# Substitutions in a nanobody designed against a Bacillota N-acetyltransferase

The target was an N-acetyltransferase from Bacillota.

Target sequence: MEFIHEENRVYIKDEQGELLAEITFPKETDHVCIDHTWVSEKLQGQGIASKLVQEVLKQCKAENLKIRATCSYAKTWFEKHPKEQNWYL

Starting nanobody, numbered sequentially along its chain: EVQLVESGGGLVQAGGFLRLSCELRGSTLSSKTMAWFRQAPGKEREFVAGMYSKTSYAEFVKGRFTISRDNAKSTVYLQMSSLKPEDTAIYFCARSKYNYDHFDPEDFDYWGRGTQVTVSS

Co-folded model of the target and the binder:
């Protein structure tokens, strides 16, 4: 499964180009805000949503950007991963 | 505390029907993410069907199973039809503490003991 990275979006497509999963994190002044996390029914139950948040975290660490979230999944993710709290607003 | 009690499993011939029930005890059913998972011998637990704001189904279900809830009875159902030998598994009901339409096993905090479904050819 290969993640496709854009400046403020990470996603997965199938061989036909159909979107399977995505996370969006618009840049605000000096941080990003995760505002949308979606996984298709085809990929449910495979841990893809957590992997998407981890990919955002990797990208933000490389760019020295902190993260906040309005998306409930991402908020919960950071609550459950206290080792990453230094990166979460 | 919170308990999930599954029932309705059994032996059925291919093409047959079963209705699984999952009674929630110790809390209200409404506003919580609920799901059915299954696990066949030697395989990992896999998502079958879930519900929070809308219903979601694994691809292998393909219109054969329906998840529903009855809040007055604190019960979630899995109506299974057109059963195949590949559907043979222990079926688990689960509830998340959280409210979103994501159904990864690691995000569920309460699990039933499971009910065996066996589909003979």
């Amino acid at each position: 499964m290969e993640f496709i990275h854009e400046e403020n979006r990470v996603y997965i497509k199938d061989e036909q180009g159909e979107l399977l999963a995505e996370i969006t994190f618009p840049k605000e002044t000096d941080h990003v805000c995760i505002d949308h996390t979606w996984v298709s029914e085809k990929l449910q139950g495979q841990g893809i949503a957590s992997k998407l948040v981890q990919e955002v975290l990797k990208q933000c660490k490389a760019e020295n950007l902190k993260i906040r979230a309005t998306c409930s999944y991402a908020k919960t993710w950071f609550e459950k991963h206290p080792k990453e709290q230094n990166w979460y607003l | 505390e919170v308990q999930l009690v599954e029932s309705g499993g059994g032996l059925v011939q291919a093409g047959g029907f079963l209705r699984l029930s999952c009674e929630l005890r110790g809390s209200t059913l409404s506003s919580k993410t609920m799901a059915w998972f299954r696990q066949a011998p030697g395989k990992e637990r896999e998502f079958v069907a879930g519900m929070y704001s809308k219903t979601s189904y694994a691809e292998f279900v393909k219109g054969r199973f329906t998840i529903s809830r009855d809040n007055a009875k604190s019960t979630v159902y899995l109506q299974m039809s057109s059963l195949k030998p590949e559907d043979t598994a222990i079926y688990f009901c689960a509830r998340s503490k959280y409210n979103y339409d994501h159904f990864d096993p690691e995000d569920f905090d309460y699990w039933g003991r499971g009910t065996q479904v066996t589909v003979s050819s």

All structures and outcomes described here were computed predictions, and none was tested experimentally.

## Mutant 1

The predicted effect of K54->S/H102->F on binding was positive. In CDR3 of the starting binder, H102 had hydrogen-bonded to the backbone of target T37 and rested against target T37, W38, V39, A49 and Y73. Phenylalanine gave up the bond and the W38 contact but kept the rest, suggesting that this largely nonpolar site could accept a ring without polar atoms. Position 54, in CDR2, made no lasting contact before or after. Neither substitution could be credited alone, and the pair became the running best.

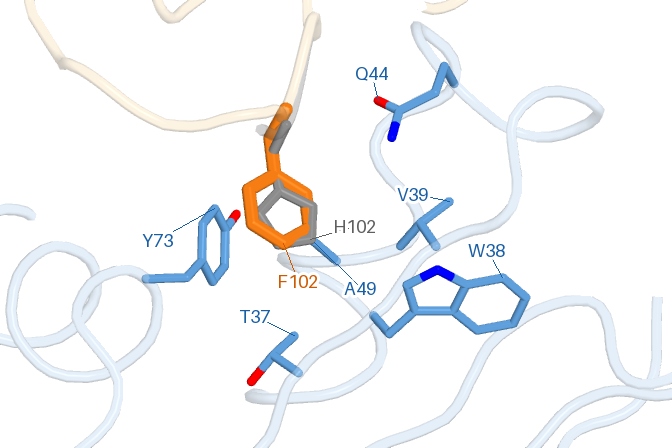
H102->F beside target T37, W38, V39, A49 and Y73, with the old side chain in gray, the new in orange and target residues in blue. Throughout, dashed lines are the polar contacts of just the one model drawn; a bond that most other predictions lack is treated as absent in the text.

## Mutant 2

For Y98->H/Y100->H/D101->E/D104->A, predicted affinity was severely compromised, and the binder could not be placed reliably. In CDR3, Y98 had lain against target T76 and K80, Y100 against Y73 and T76, and the D101 backbone had bonded to target Q44. Binder D104 had hydrogen-bonded to the backbone of the target's G45, Q46 and G47 loop. Alanine has no side-chain group for such bonds, which was one plausible cause among the four changes. The mutant was discarded.

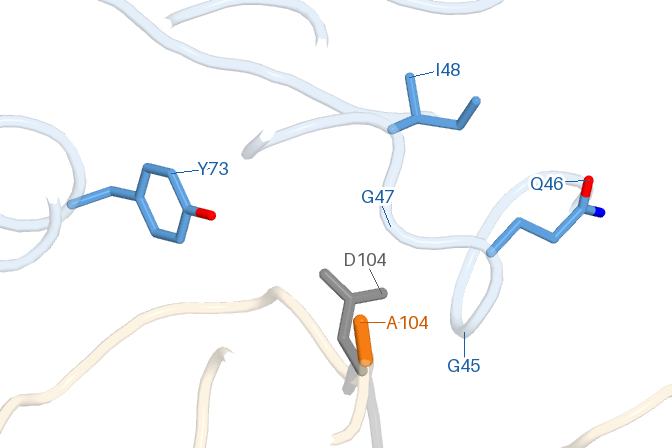
D104->A beside target G45, Q46 and G47.

## Mutant 3

Judged against the running best, the S56->P mutant had a firmer predicted hold on the target. Serine at this CDR2 position had touched only target E41, whereas proline reached Q44 as well. Its ring probably offered more nonpolar surface to those side chains and may also have stiffened the loop. This substitution, the sole change, was carried forward.

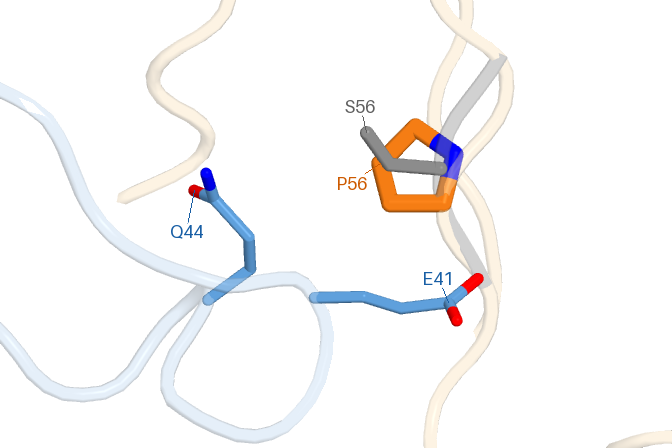
S56->P beside target E41 and Q44.

## Mutant 4

With F102->H/P105->I, recognition of the target was expected to deteriorate sharply. In the running best, binder F102 touched target T37, W38, V39, A49 and Y73; histidine lost W38 and V39. Binder P105 had rested on target G45, but isoleucine made no consistent contact. Since histidine had served in the starting design, the likelier cause was the loss of proline, which restricts the CDR3 backbone. Neither change was kept.

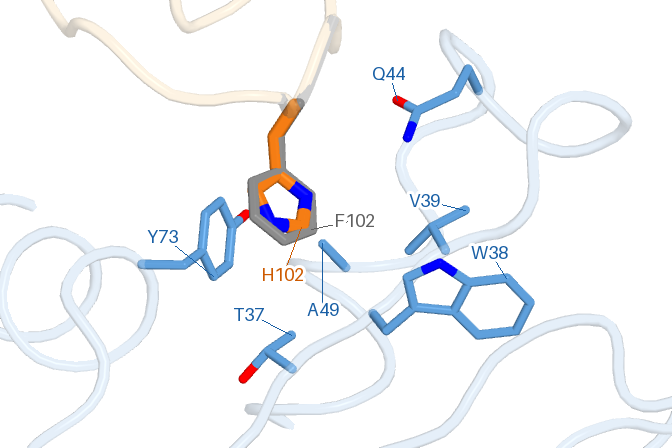
F102->H beside target T37, W38, V39, A49 and Y73.

## Mutant 5

M34->S/P56->S/Y100->F/F102->H left the binder's predicted hold much looser than that of the running best. Binder S56 lost target Q44, F100 lost target T76, and both the Y98 contact and the D107 salt bridge with target K80 disappeared. Position 34, in CDR1, stayed off the interface. New hydrogen bonds from binder H102, Y98, N99 and F103 to target T37, E79, S72 and G45, respectively, did not compensate. Reversing the favorable proline at 56 probably explained part of the decline, and the mutant was rejected.

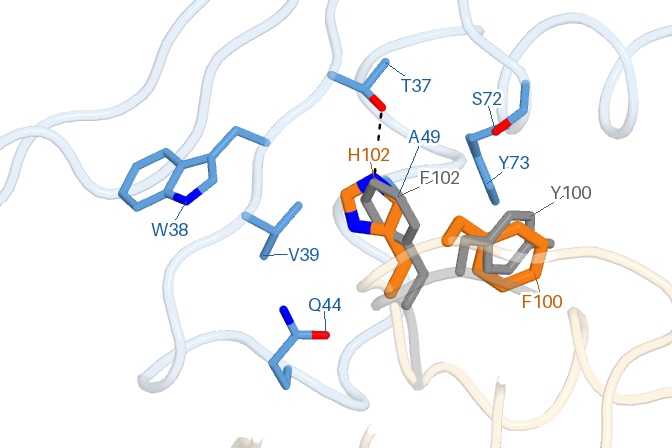
F102->H and Y100->F among target T37, W38, V39, S72 and Y73.

## Mutant 6

When F102->W/D104->S was introduced, predicted binding declined steeply and no dependable complex emerged. Tryptophan may have been too bulky for the site between the target's T37 to V39 strand and Y73. Serine, shorter than aspartate and uncharged, was unlikely to reproduce its bonds to the target's G45 to G47 backbone. The two effects could not be separated, and the running best stood.

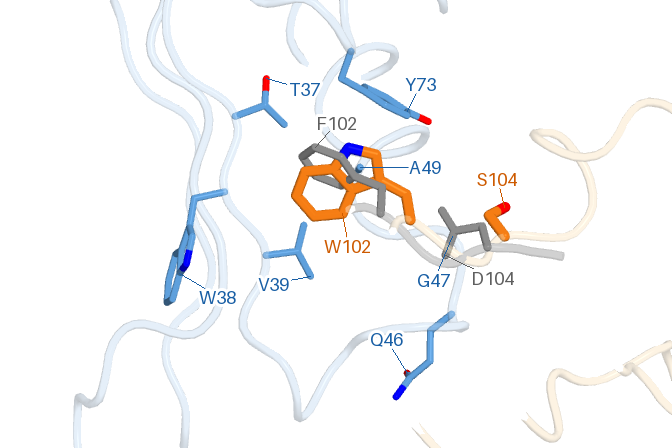
F102->W and D104->S near target T37, W38, V39, Q46 and G47.

## Mutant 7

The computed effect of E106->P on binding was neutral. This CDR3 glutamate had only grazed target S50 and K80, and proline made no sustained contact. Little was apparently at stake here in this design. Having brought no gain, the substitution was not adopted.

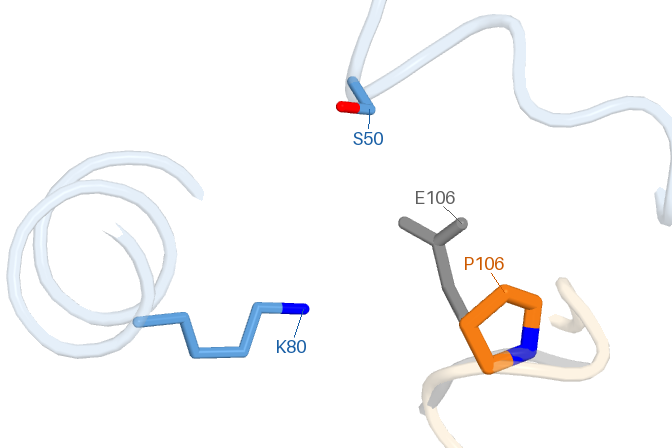
E106->P near target S50 and K80.

## Mutant 8

Predicted affinity for F103->W was heavily compromised, with no trustworthy placement of the binder. Binder F103 had lain against target Q44 and hydrogen-bonded to it through its own backbone. Tryptophan could in principle make the same bond, so the larger ring presumably disturbed the fit or the shape of CDR3. This single change showed that aromatic character alone was insufficient at 103, and phenylalanine was retained.

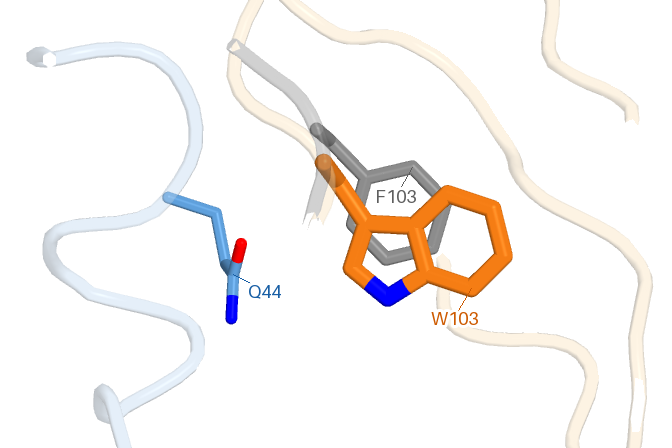
F103->W beside target Q44.

## Mutant 9

Relative to the running best, the modelled hold of L29->F/F102->H was neither firmer nor looser. Position 29, in CDR1, remained away from the target, while H102 kept the phenylalanine's contacts and added a hydrogen bond to target T37. Binder Y98 exchanged its contact with target K80 for a bond to E79, binder E106 bonded to target S50, and binder P105 left target G45. The salt bridge with target K80 passed from binder D107 to D109.

The mutant was not kept, but it suggested that histidine at 102 was not itself responsible for the losses in mutants 4 and 5.

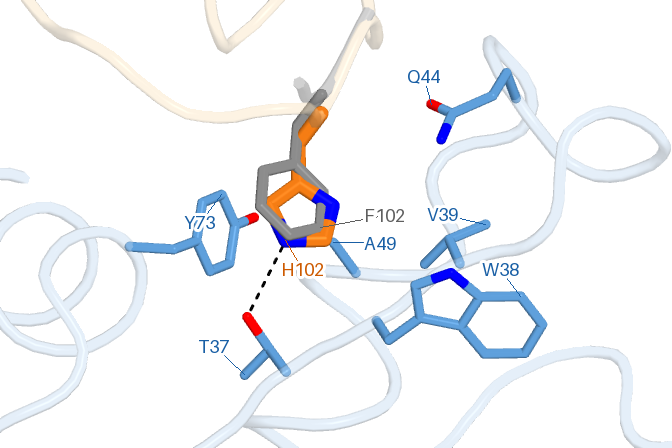
F102->H beside target T37, W38, V39, A49 and Y73.

## Mutant 10

Under S31->D/P105->I, recognition of the target was predicted to deteriorate. Position 31, in CDR1, had no stable contact as either residue. Binder I105 again lost the proline's contact with target G45, and the backbone bond from binder Y57 to target E41 also vanished. Together with mutant 4, this pointed to a preference for proline at 105, although the substitution was never tested alone. The pair was dropped.

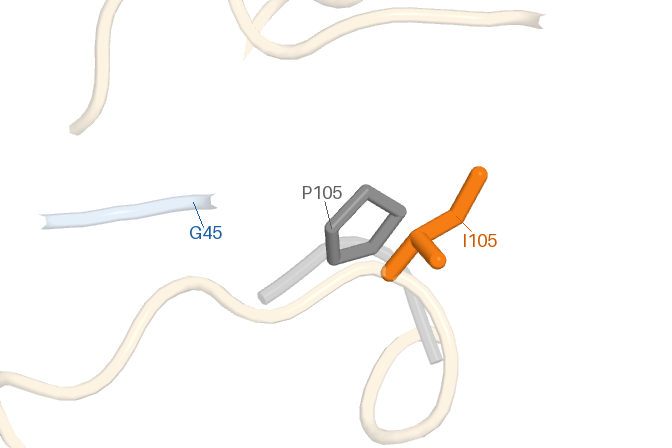
P105->I near target G45.

## Mutant 11

Y98->K/D101->Y/F103->T/P105->H left the predicted hold far looser, without a credible bound arrangement. Binder D101, F103 and P105 had all engaged target Q44 or G45, so much of that contact surface changed at once. Lysine at 98 also put a positive charge where tyrosine had touched target K80, possibly causing repulsion. No single cause could be assigned, and none of the changes was retained.

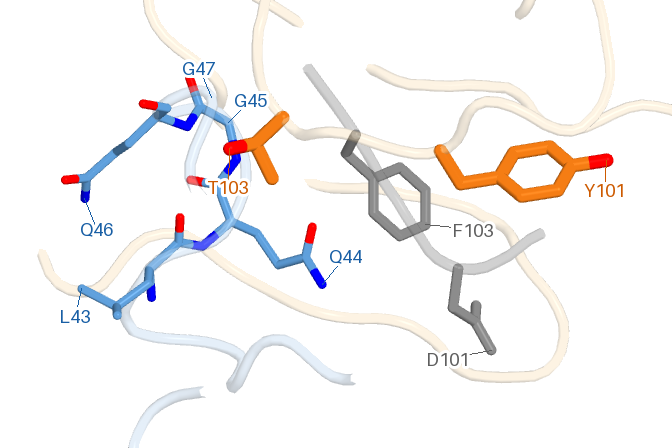
D101->Y and F103->T near target Q44 and G45, with the mutant superposed on the earlier design's pose.

## Mutant 12

When Y100->L was made in the running best, predicted binding held steady. Leucine kept the contact with target Y73 and traded T76 for S72 on the same helix. Binder D107 lost its salt bridge with target K80, while binder E106 gained hydrogen bonds to target S50 and K80. Neither the aromatic ring nor the hydroxyl therefore seemed essential at 100, though tyrosine stayed in the running best.

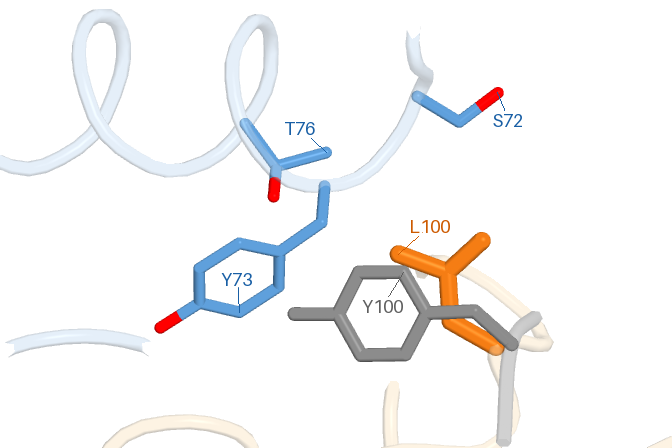
Y100->L beside target S72, Y73 and T76.

## Mutant 13

The predicted effect of Y57->L/E59->D/D101->Y/D104->Q was strongly negative, and the binding position became uncertain. Binder Y57 and D101 had bonded to target E41 and Q44 through backbone atoms, and binder E59 had only brushed target K42. The most direct chemical loss was thus at 104, where a longer, neutral amide replaced the carboxylate facing the target loop. The other changes may have contributed, and all were discarded.

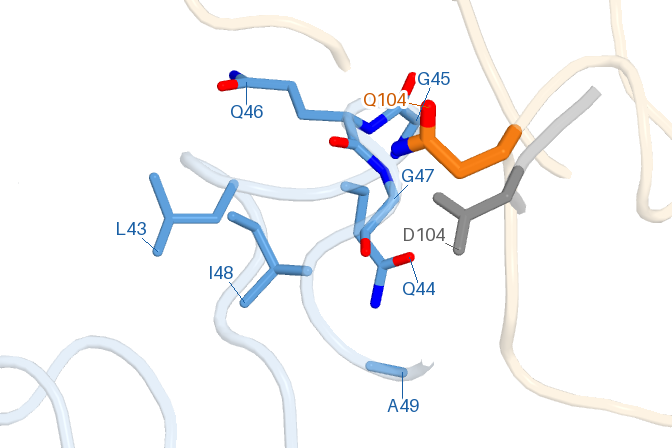
D104->Q near target G45, Q46 and G47, with the mutant superposed on the earlier design's pose.

## Mutant 14

For Y57->E/Y100->E/F102->Y/F103->Q, expected affinity was badly compromised, and no convincing complex formed. Every substitution made an aromatic position more polar. Glutamate at 57 brought a like charge near target E41, and glutamate at 100 replaced a ring that had covered target Y73 and T76. Position 102 gained a hydroxyl, and 103 lost its ring against target Q44. Any of these could have been costly, and the running best was unchanged.

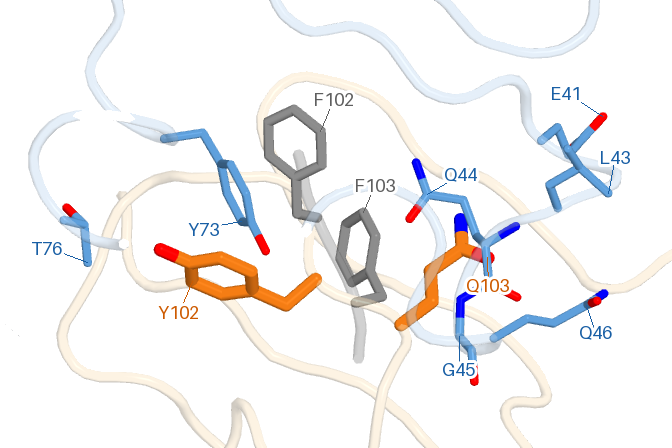
F102->Y and F103->Q near target Q44, G45 and Y73, with the mutant superposed on the earlier design's pose.

## Mutant 15

Compared with the running best, F102->V/F103->H/D104->T/D107->Q had a much looser predicted hold and no well-defined position on the target. Valine probably could not span the site from target T37 to Y73, and histidine altered the ring against target Q44. Threonine and glutamine removed the charges that had met the target's G45 to G47 backbone and K80. Individual contributions remained unresolved, and the mutant was set aside.

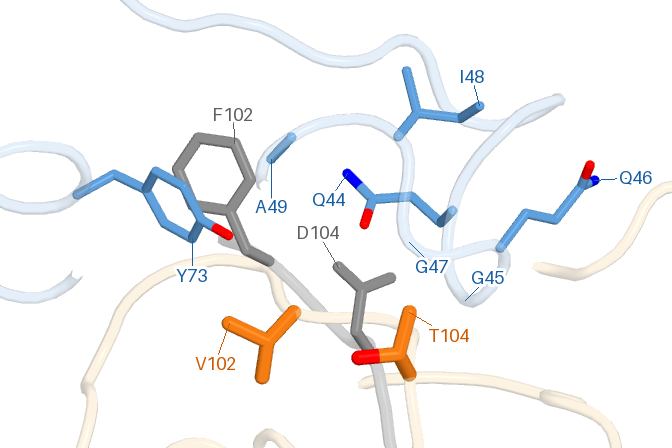
F102->V and D104->T near target G45, Q46, G47, A49 and Y73, with the mutant superposed on the earlier design's pose.

## Mutant 16

With Y100->F/D107->G, modelled recognition deteriorated greatly, and the binder could not be positioned with confidence. The changes removed the hydroxyl of the ring lying on target Y73 and T76, and the salt bridge with target K80. Mutant 12 had tolerated both losses, so contacts did not explain the result. Glycine may have made CDR3 too flexible, although Y100->F, also present in mutant 5, could not be excluded. Both were rejected.

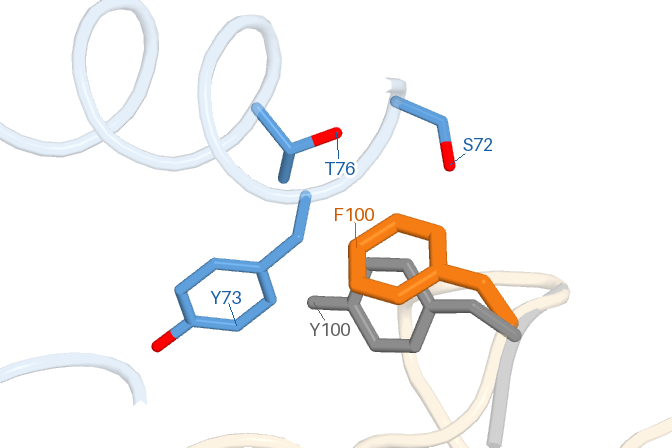
Y100->F beside target S72, Y73 and T76, with the mutant superposed on the earlier design's pose.

## Mutant 17

L29->F/M34->T/F102->H/F108->L left the predicted hold tighter than that of the running best. Binder H102 retained the phenylalanine's contacts and hydrogen-bonded to target T37. Binder D104 extended its bonding to the backbone of target A49, binder E106 bonded to target S50, and the binder's framework F37 met target G45. Binder D107 lost its salt bridge with target K80.

Positions 29, 34 and 108 made no persistent target contact. Because L29->F/F102->H had been neutral in mutant 9, the gain seemed to require M34->T, F108->L or both, perhaps through a change in how CDR3 was supported. All four substitutions entered the running best.

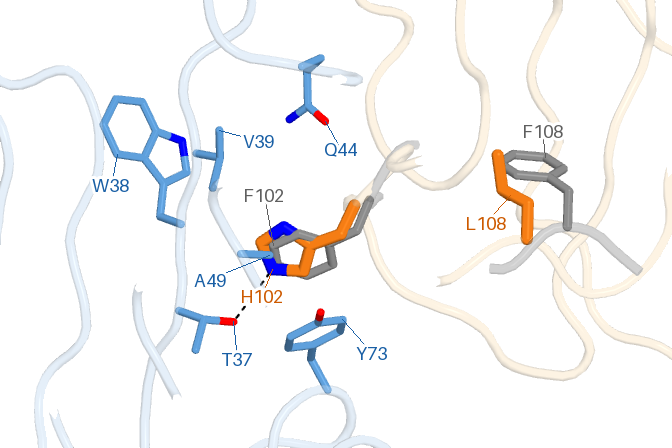
F102->H and F108->L, shown with target T37, W38, V39, A49 and Y73.

## Mutant 18

When Y100->H/F103->M/D104->E/D109->G was introduced, predicted binding declined drastically, leaving no reliable complex. Glutamate preserved the charge at 104, but its extra length may have misplaced the carboxylate against the backbone of target G45 to G47 and A49. The other changes altered the ring on target Y73, removed the ring on Q44 and eliminated binder D109's salt bridge with target K80. The mutant was not pursued.

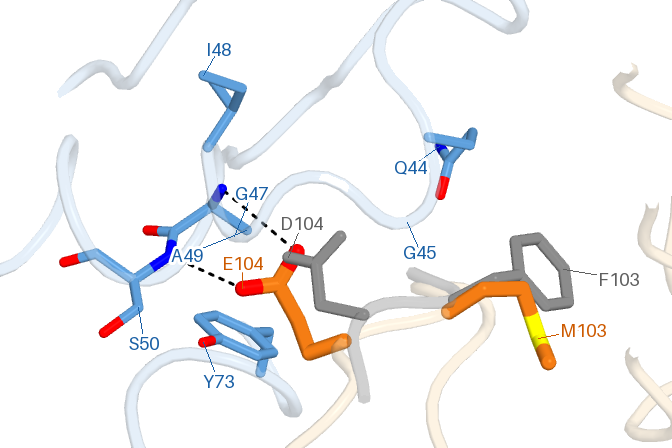
D104->E and F103->M near target Q44, G45, G47 and A49.

## Mutant 19

The computed effect of T55->V/Y57->F/N99->K/E106->Q was markedly negative, and no secure binding arrangement was found. Binder T55 and N99 had made only marginal contact with target E41 and S72. Binder Y57 had bonded to target E41 through its backbone, and glutamine could in principle have kept E106's bond to target S50. These contacts did not account for so large a loss, and the running best was retained.

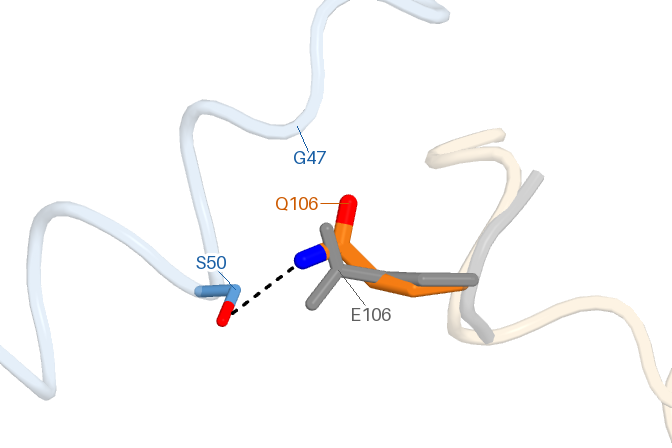
E106->Q near target G47 and S50.

## The final design and the target's preferences

Mutant 17 was the best design overall, with a confidently modelled interface and far better predicted binding than the start. Its net changes were L29->F/M34->T/K54->S/S56->P/F108->L, position 102 having returned to histidine.

Final sequence: EVQLVESGGGLVQAGGFLRLSCELRGSTFSSKTTAWFRQAPGKEREFVAGMYSSTPYAEFVKGRFTISRDNAKSTVYLQMSSLKPEDTAIYFCARSKYNYDHFDPEDLDYWGRGTQVTVSS

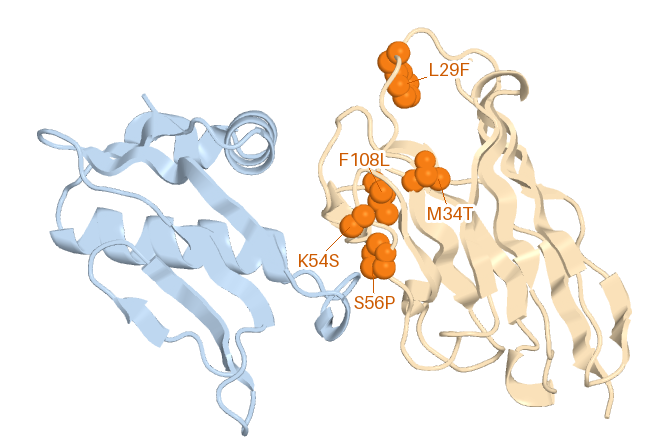
The whole final complex, with the target in pale blue, the binder in pale orange and side chains differing from the start as orange spheres.

The predictions favored a binder that closely fitted the target's Q44 to G47 loop. Binder D104 supplied a short carboxylate for the loop backbone, F103 a ring against target Q44, and P105 a rigid contact with target G45, supported by the binder's framework F37 and F47. Next to this, target T37, W38, V39, A49 and Y73 accepted a single ring at binder position 102, either histidine or phenylalanine. In CDR2, proline at 56 was favored against target E41 and Q44, with binder Y57 and K62 also engaging E41.

Along the target helix from S72 to K80, binder Y98 provided packing, and tyrosine or leucine served at 100. An acidic partner for target K80 recurred, but which residue supplied it varied. In the final design it was binder D109, while binder D107 bonded to target Y73.

The predictions argued most directly against tryptophan at 103. They also disfavored every mutant that replaced D104 or P105, put tryptophan, tyrosine or valine at 102, or put glycine at 107 or 109, although those substitutions always came with others. Overall, they favored preserving the side chains at the center of CDR3 and seeking gains in CDR2 and at positions that may support the loop.